# Side-chain changes in a minibinder against a Brix domain protein

The binder covers a surface where two neighboring tyrosines and a few aliphatic side chains lie among acidic residues and asparagines. This surface belongs to a probable Brix domain-containing ribosomal biogenesis protein from Methanococcales.

Target sequence: MNNMIITTSRKPSQRTRSFANDLARALNVEYLTRGKTPLREIFEYYDKVIIIEEFKGNPGKLKIYDVLRNRILSMFISIKLQKEVCGERVTNDNGLAVKYTENTKEYCNLFLDYGFEFVEDSDFVMSFEKVKYRNPPTDKNKMVLFSIQFYKNDRKVGPLIRVKSIKTFDKIDVK

Starting binder, 71 residues: NILIPIVKIIIEIIASLITPIFFRRQRRRRRRSSGSSSSDDDDADAIDAIILKILAFLYRQLQRLLRRLEQ

Structure prediction before any mutation:
């Protein structure tokens, strides 16, 4: 991924910091400890900015800022850490391959449109998956639209990202 | 088109330069937060800001060129 960076909202919880680091390891991009750094400064030098926002102390929103096209891909999420998926921290030192199904191809294409880059072959794979419900939840707000699972050598390593909804915005609000 | 691979390589080189310079500025800021400020740190930050602006400008122009070449 060229000219991409991951950061968080200010004063993130430990779980949010852990997820941001896990995602940075999986994508092979840098994690910026947010501190007092204003978003405008990050947008000045980086064209693809992933920001993890919190809901009640947990990672609750994943935003992909496409600075060149002045737009945002915003996802409401829940997550599992790499430690929760495979018991250890796992780093991608190579390129990132992708998998999807007929039912998740549209979401993979959306990430490509927002500047994600994949290689043809790698031991590390970002997989766009549908959740199959044996007993569908009665609360529609608990339905997962799709999930992103990371694999190394065909084993689940995480992080896991469960996407509940997607919104796009045609304008970046600079704060 | 033989220009597409060349432009892609140049873009990758420029992107690889942005991150080390950006993060060395961030390290200086953490030092200044601890209550120690010097004019040398202010000068280095100004120089790095100029370098980063040039690199970001070049990166964005080459990305626009690459899109035109790939049409």
């Amino acid at each position: 991924m060229n000219n991409m960076i991951i950061t968080t909202s200010r004063k993130p919880s430990q779980r949010t910091r852990s997820f941001a680091n896990d995602l940075a390891r999986a994508l092979n991009v840098e994690y910026l400890t947010r501190g007092k750094t204003p978003l405008r400064e990050i947008f000045e030098y980086y064209d693809k900015v992933i920001i993890i926002e919190e809901f009640k102390g947990n990672p609750g929103k994943l935003k992909i800022y496409d600075v060149l096209r002045n737009r945002i891909l915003s996802m409401f999420i829940s997550i599992k850490l790499q430690k929760e998926v495979c018991g250890e921290r796992v780093t991608n030192d190579n390129g990132l391959a992708v998998k999807y199904t007929e039912n998740t191809k549209e979401y993979c294409n959306l990430f490509l449109d927002y500047g994600f880059e994949f290689v043809e072959d790698s031991d590390f794979v970002m997989s766009f998956e549908k959740v199959k419900y044996r007993n569908p939840p009665t609360d529609k707000n608990k339905m997962v639209l799709f999930s992103i699972q990371f694999y190394k050598n065909d084993r689940k390593v995480g992080p896991l990202i469960r996407v509940k909804s997607i919104k796009t915005f045609d304008k970046i609000d600079v704060k | 088109n033989i220009l597409i691979p060349i432009v892609k390589i140049i873009i990758e080189i420029i992107a690889s330069l942005i991150t080390p310079i950006f993060f060395r500025r961030q390290r200086r800021r953490r030092r200044r937060s601890s209550g120690s400020s010097s004019s040398d740190d202010d000068d280095a930050d100004a120089i790095d800001a100029i370098i980063l602006k040039i690199l970001a400008f070049l990166y964005r122009q080459l990305q626009r060129l690459l899109r035109r070449l790939e049409q």

Helix 1 of the binder runs past target N2, I5, E30, L32, E41, Y45 and Y46, while helix 2 meets target N3, E44, Y45, D47 and L68. All structures and binding effects described here are computed predictions, not laboratory measurements. Every change is made in the binder, and each variant is compared with its parent, the best design up to that point.

## 1. F23L, R29Q, A49L and L52R

According to the prediction, these changes make the binder far worse at holding the target. No reliable pose emerges. In the parent, F23 rests against target I5, E30, Y31 and L32, R29 pairs with target E41, L52 lies on target Y45, and A49 only grazes that ring. Losing an aromatic ring, removing a salt bridge or putting charge against the tyrosine could each contribute.

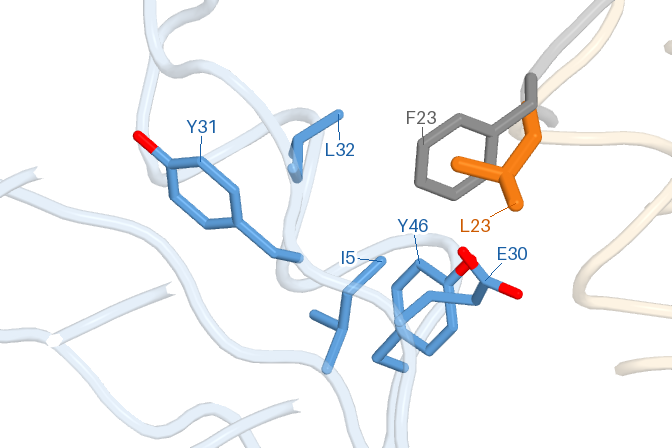
F23L near target I5, E30, Y31, L32 and Y46, with the old side chain gray, the new one orange and target residues blue. Here and below, any dashes link polar atoms that lie close in one sampled model; the discussion ignores those that don't recur across predictions.

## 2. I18Q, L52F, K53H and A56M

For the binder carrying these changes, predicted association is strongly disfavored relative to the parent, and its placement is uncertain. Originally, I18 touches target Y46, L52 and A56 sit against target Y45, and K53 forms a salt bridge with target E44. Larger side chains may crowd Y45, and mostly neutral histidine is a weak substitute for lysine, but the effects cannot be separated.

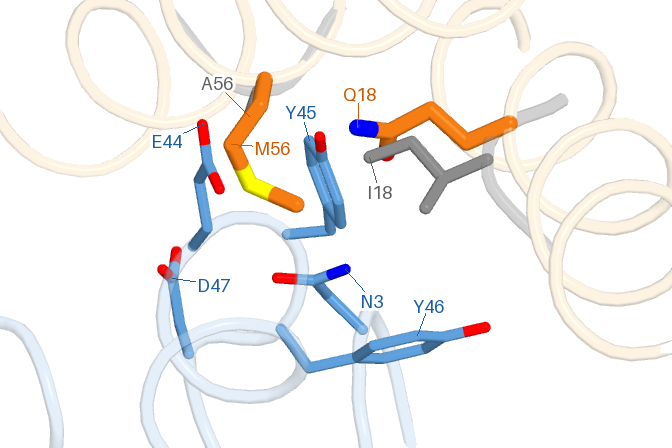
A56M and I18Q, laid onto the parent's pose, near target E44, Y45 and Y46.

## 3. F22Q

Predicted affinity for the F22Q variant falls sharply, and no dependable complex is obtained. The parent's F22, on helix 1, fits among target I5, L32, Y45 and Y46. Glutamine puts a polar amide in these largely hydrophobic surroundings, which probably explains why a single change costs so much.

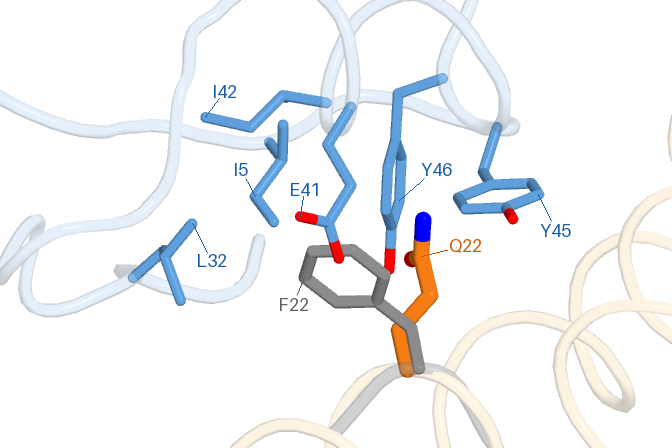
F22Q, laid onto the parent's pose, among target I5, L32, Y45 and Y46.

## 4. E12D, Q26M, Y59K and Q63Y

The computed verdict on these four changes is improved binding. On helix 1, E12 hardly reaches target N2, whereas the shorter D12 hydrogen-bonds to it; binder A15 loses contact with N2. M26 stays against target L32 but gives up glutamine's hydrogen bond to target T37.

On helix 2, Y59 simply lies against target N3 and D47, while K59 hydrogen-bonds to N3 and forms a salt bridge with D47. Y63 settles against target L68, which Q63 only brushes. Each new side chain plausibly suits its neighbors, although none can be credited alone. All four are carried forward in the new parent.

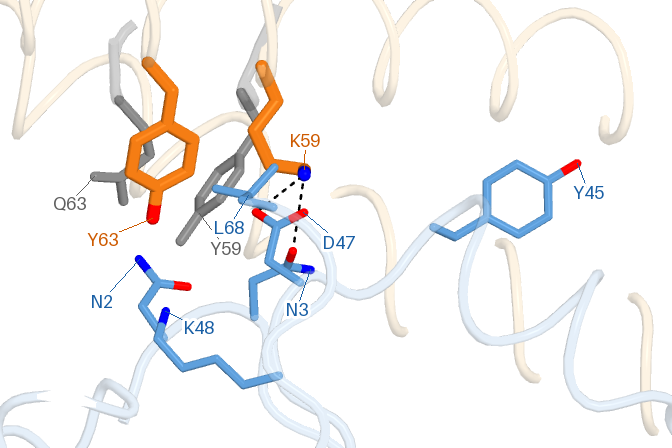
Y59K and Q63Y near target N3, D47 and L68.

## 5. T19Y

Under T19Y, predicted affinity drops steeply, leaving no trustworthy pose. The parent's T19, on helix 1, touches target E30 and hydrogen-bonds to target Y46. Tyrosine also has a hydroxyl, but carries it at the far end of a large ring, probably too far out to keep that bond without crowding the site.

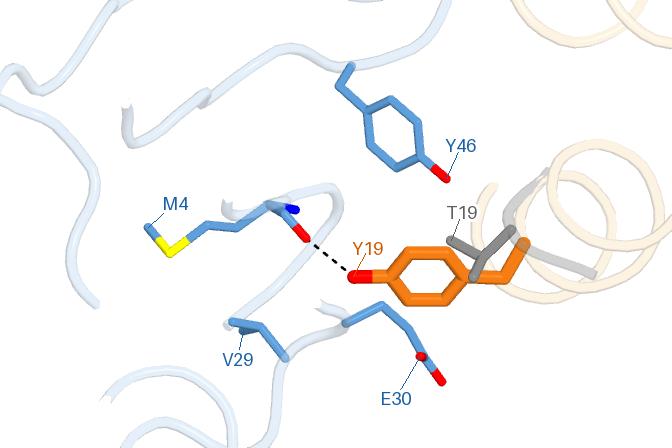
T19Y near target E30 and Y46.

## 6. F22M

The F22M variant's modelled grip is looser than the parent's. M22 keeps target Y45 and Y46 and reaches E41, but leaves I5 and L32. Binder F23 also loses target I5, E30 and Y31, and new contacts from binder M26, K59 and Y63 do not compensate. Methionine preserves a pose where glutamine does not, suggesting that hydrophobicity helps but that the ring fills this site better.

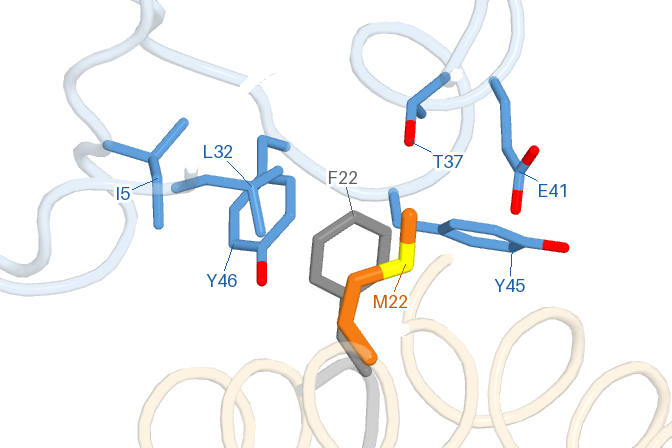
F22M among target I5, L32, E41, Y45 and Y46.

## 7. D12N, I18A, R25F and Y63L

The prediction makes this combination much worse at holding the target. It has no well-defined pose. In the parent, D12 bonds to target N2, I18 touches target Y46, R25 pairs with target E41, and Y63 covers target L68. R25F removes a salt bridge, while I18A and Y63L shrink packing side chains, so several explanations are possible.

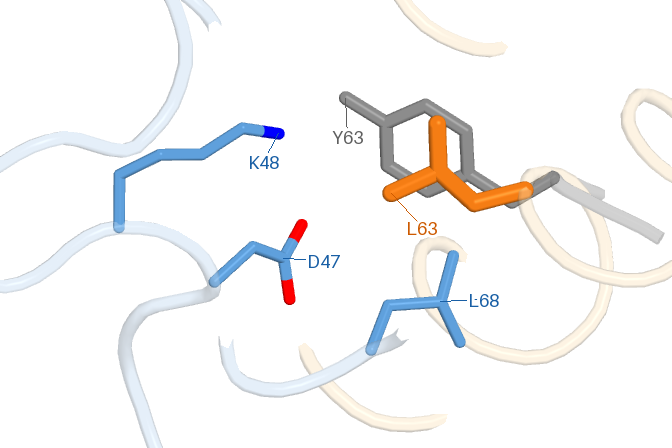
Y63L near target D47 and L68.

## 8. A15F

With A15F, computed association is heavily disfavored relative to the parent, and the binder cannot be placed with confidence. A15 sits on helix 1 against target N3, in a polar loop at the start of the target chain. A bulky, nonpolar ring probably finds neither room nor a suitable partner there.

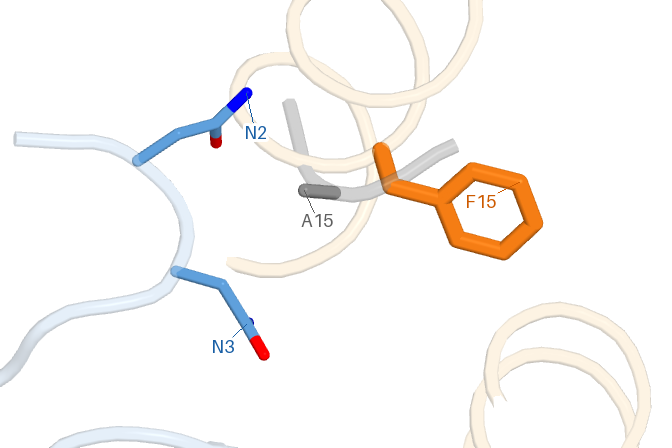
A15F, laid onto the parent's pose, beside target N2 and N3.

## 9. A15V, F23W, L52V and Y63T

Predicted affinity for this variant goes down. V15, V52 and T63 keep their predecessors' partners, target N3, Y45 and L68 respectively. W23 retains target I5, E30 and L32, loses Y31, and hydrogen-bonds to Y46.

Meanwhile, binder T19 loses its bond to Y46 and I18 no longer touches it, although binder R25 gains a bond to target Y45. The larger indole may displace its helix 1 neighbors, but the other changes could share responsibility.

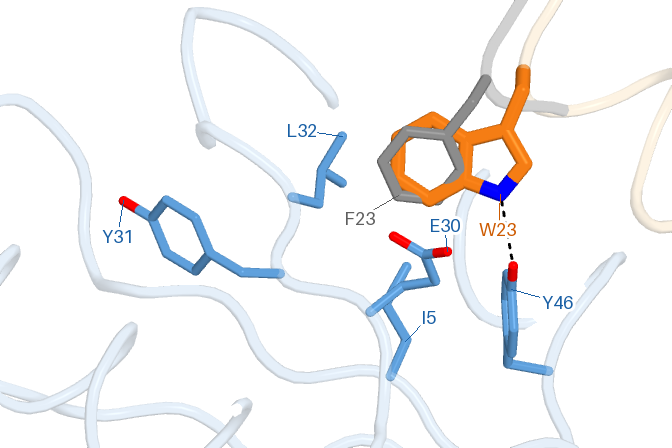
F23W near target I5, E30, Y31, L32 and Y46.

## 10. D12N

The predicted verdict on D12N is that binding stays about level. Like aspartate, asparagine touches and hydrogen-bonds to target N2, and binder Y63 gains a bond to target D47. The negative charge therefore seems dispensable, and this change is unlikely to explain variant 7 by itself. The parent keeps D12.

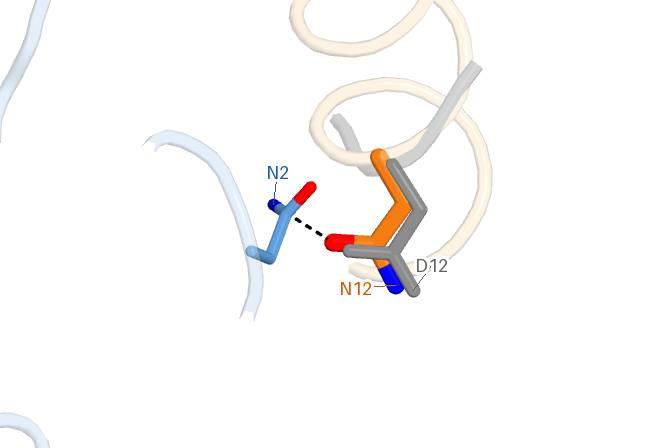
D12N beside target N2.

## 11. F23K

Under F23K, modelled affinity declines. Lysine forms a salt bridge with target E30 and still touches L32, but loses the ring's contacts with I5 and Y31. Binder F22 also leaves target I5, picking up T37 and E41. An ion pair, which must compete with water, apparently cannot repay the lost packing.

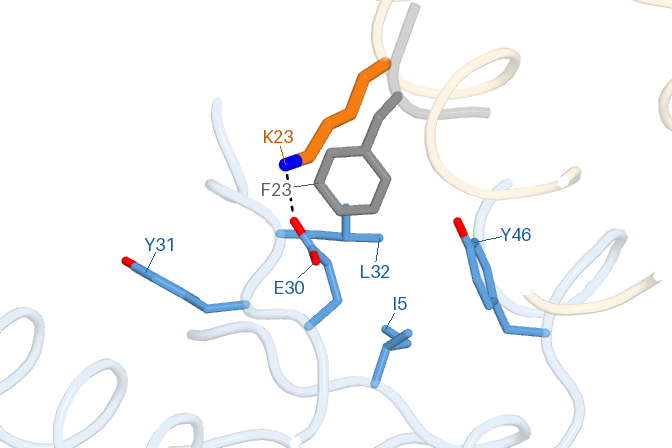
F23K near target I5, E30, Y31 and L32.

## 12. R29K, K53S, K59L and R60H

This variant's predicted grip is far looser than the parent's, with no credible pose. All four original residues form salt bridges: R29 with target E41, K53 with E44, and K59 and R60 with D47. K59 also bonds to target N3, and R60 to the backbone of target F43 and E44. Only position 29 stays reliably positive, so lost charge complementarity is a likely cause.

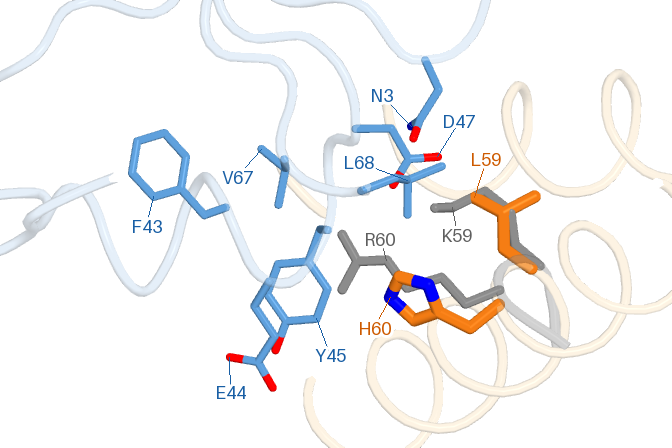
R60H and K59L, laid onto the parent's pose, near target N3, F43, E44 and D47.

## 13. A15N

According to the prediction, A15N makes the binder better at holding the target. Alanine can only rest against target N3, whereas asparagine also hydrogen-bonds to it. Binder K59 gains a bond to the backbone of target Y45, and Y63 one to target D47, while some packing by binder D12, I18 and K59 is lost. Compared with phenylalanine, a compact amide appears well matched to this polar loop. N15 is carried forward in the new parent.

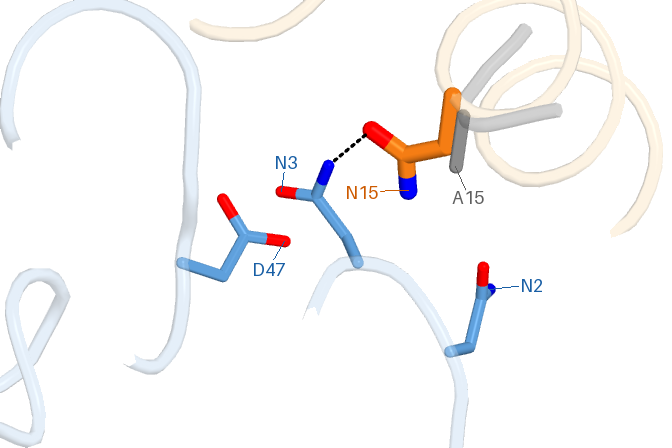
A15N near target N2, N3 and D47.

## 14. F23H, L52Q, A56P and K59R

For the binder carrying these changes, predicted association is strongly disfavored relative to the parent. H23 bonds to target E30 but abandons I5, Y31 and L32. Q52 stays on target Y45 and bonds to E44, while P56 leaves Y45 and may distort helix 2, since proline lacks a backbone NH. R59 keeps the salt bridge with target D47 but loses the bond to N3.

Binder N15 and T19 also lose their hydrogen bonds. The new polar contacts seem a poor exchange, though no single change is isolated.

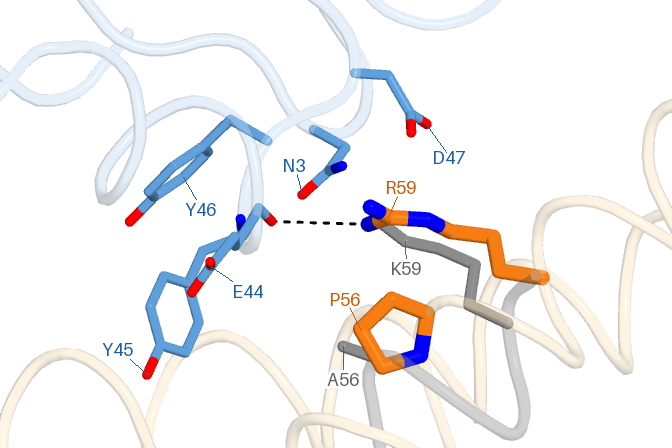
K59R and A56P near target N3, E44, Y45 and D47.

## 15. D12S, L52F, K53L and Y63F

Predicted affinity for this variant falls a long way. S12 loses the hydrogen bond to target N2, and L53 loses the salt bridge with target E44 without finding another steady partner. F63 still covers target L68 but lacks the hydroxyl to bond with D47. F52 remains on target Y45, as leucine does. The polar losses together may explain the decline, along with looser contacts from binder T19, F22 and F23.

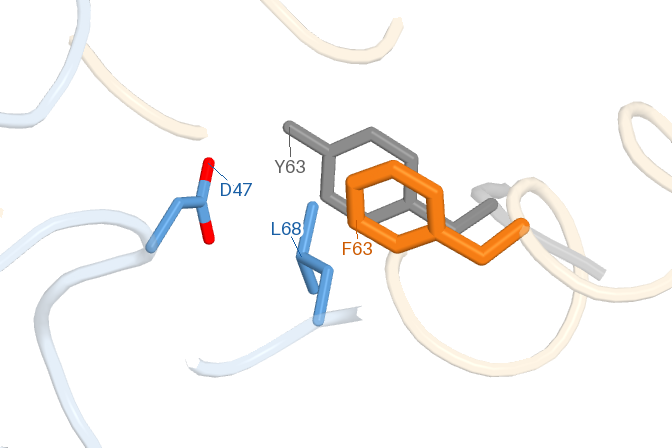
Y63F near target D47 and L68.

## 16. T19H

The computed verdict on T19H is essentially unchanged binding. Histidine preserves threonine's hydrogen bond to target Y46, adds one to E30, and lies against both. Binder I18 gains contact with target Y45, but F22 loses target I5. The gains may be offset by that loss or by the cost of removing water from polar groups. The parent keeps T19.

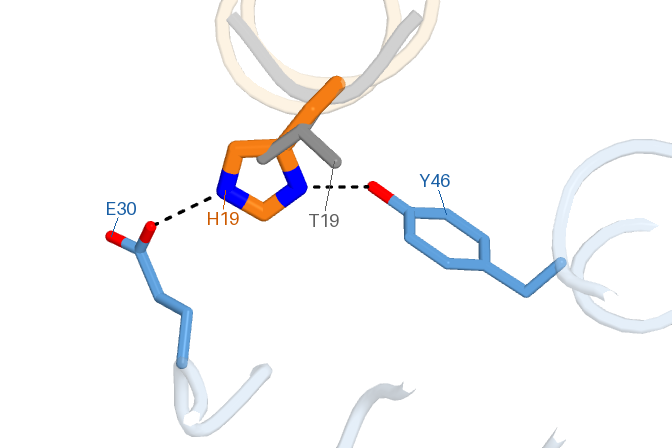
T19H near target E30 and Y46.

## 17. T19I

Under T19I, predicted affinity goes down. Isoleucine is branched like threonine and touches target Y46, but cannot hydrogen-bond to it. Binder F22 again loses target I5; because that also happens with histidine at no net cost, the missing bond is the likelier explanation. Taken with T19Y, this suggests a need for a polar group of modest reach.

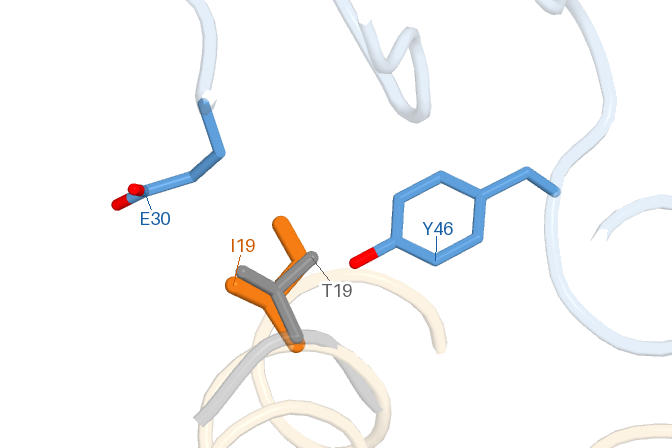
T19I near target E30 and Y46.

## 18. I18L, F22M, R29H and Y63F

This variant's modelled grip is much looser than the parent's, and its position is unresolved. In the parent, I18 only skims target Y45, F22 fills the hydrophobic site, R29 pairs with target E41, and Y63 engages target D47 and L68. F22M is already unfavorable alone in an earlier parent, and weakening the polar contacts at 29 and 63 may compound it.

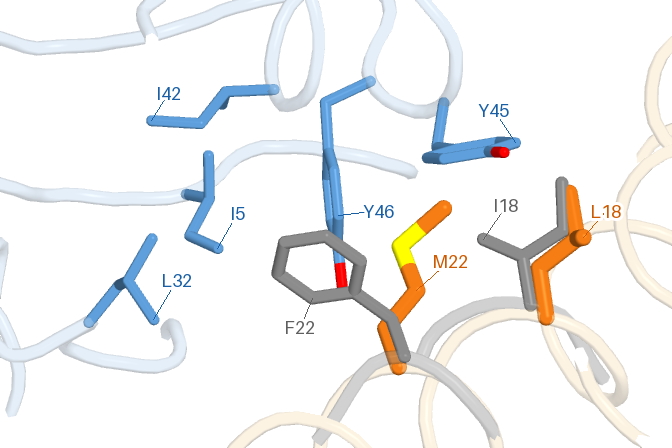
F22M and I18L, laid onto the parent's pose, near target I5, L32, Y45 and Y46.

## What the target wants from a binder

The best design is variant 13, which carries E12D, A15N, Q26M, Y59K and Q63Y. It has a confidently modelled interface and is predicted to bind better than the starting design.

Final sequence: NILIPIVKIIIDIINSLITPIFFRRMRRRRRRSSGSSSSDDDDADAIDAIILKILAFLKRQLYRLLRRLEQ

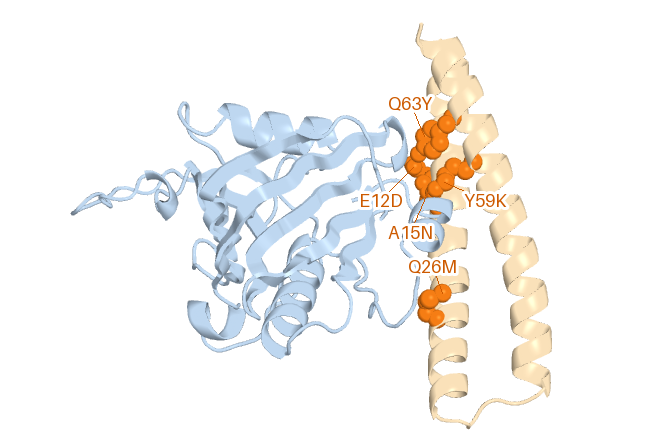
The final complex, with the target pale blue, the binder pale orange and side chains that differ from the start shown as orange spheres.

The predictions favor phenylalanine at binder positions 22 and 23, which together cover target I5, Y31, L32, Y45 and Y46. Beside this core they favor compact hydrogen-bonding residues: aspartate or asparagine at 12 for target N2, asparagine at 15 for target N3, and threonine or histidine at 19 for target Y46.

Support for the other positions comes from grouped changes and is less direct. The favored design places positive charges at 25 and 29 for target E41, at 53 for E44, and at 59 for D47. It sets M26 against target L32, L52 and A56 against target Y45, and Y63 where it can both cover target L68 and bond to D47.

The predictions argue against replacing either core phenylalanine, putting phenylalanine at 15 or tyrosine at 19, removing the hydrogen bond at 19, or stripping several positive charges from opposite the target's acidic residues.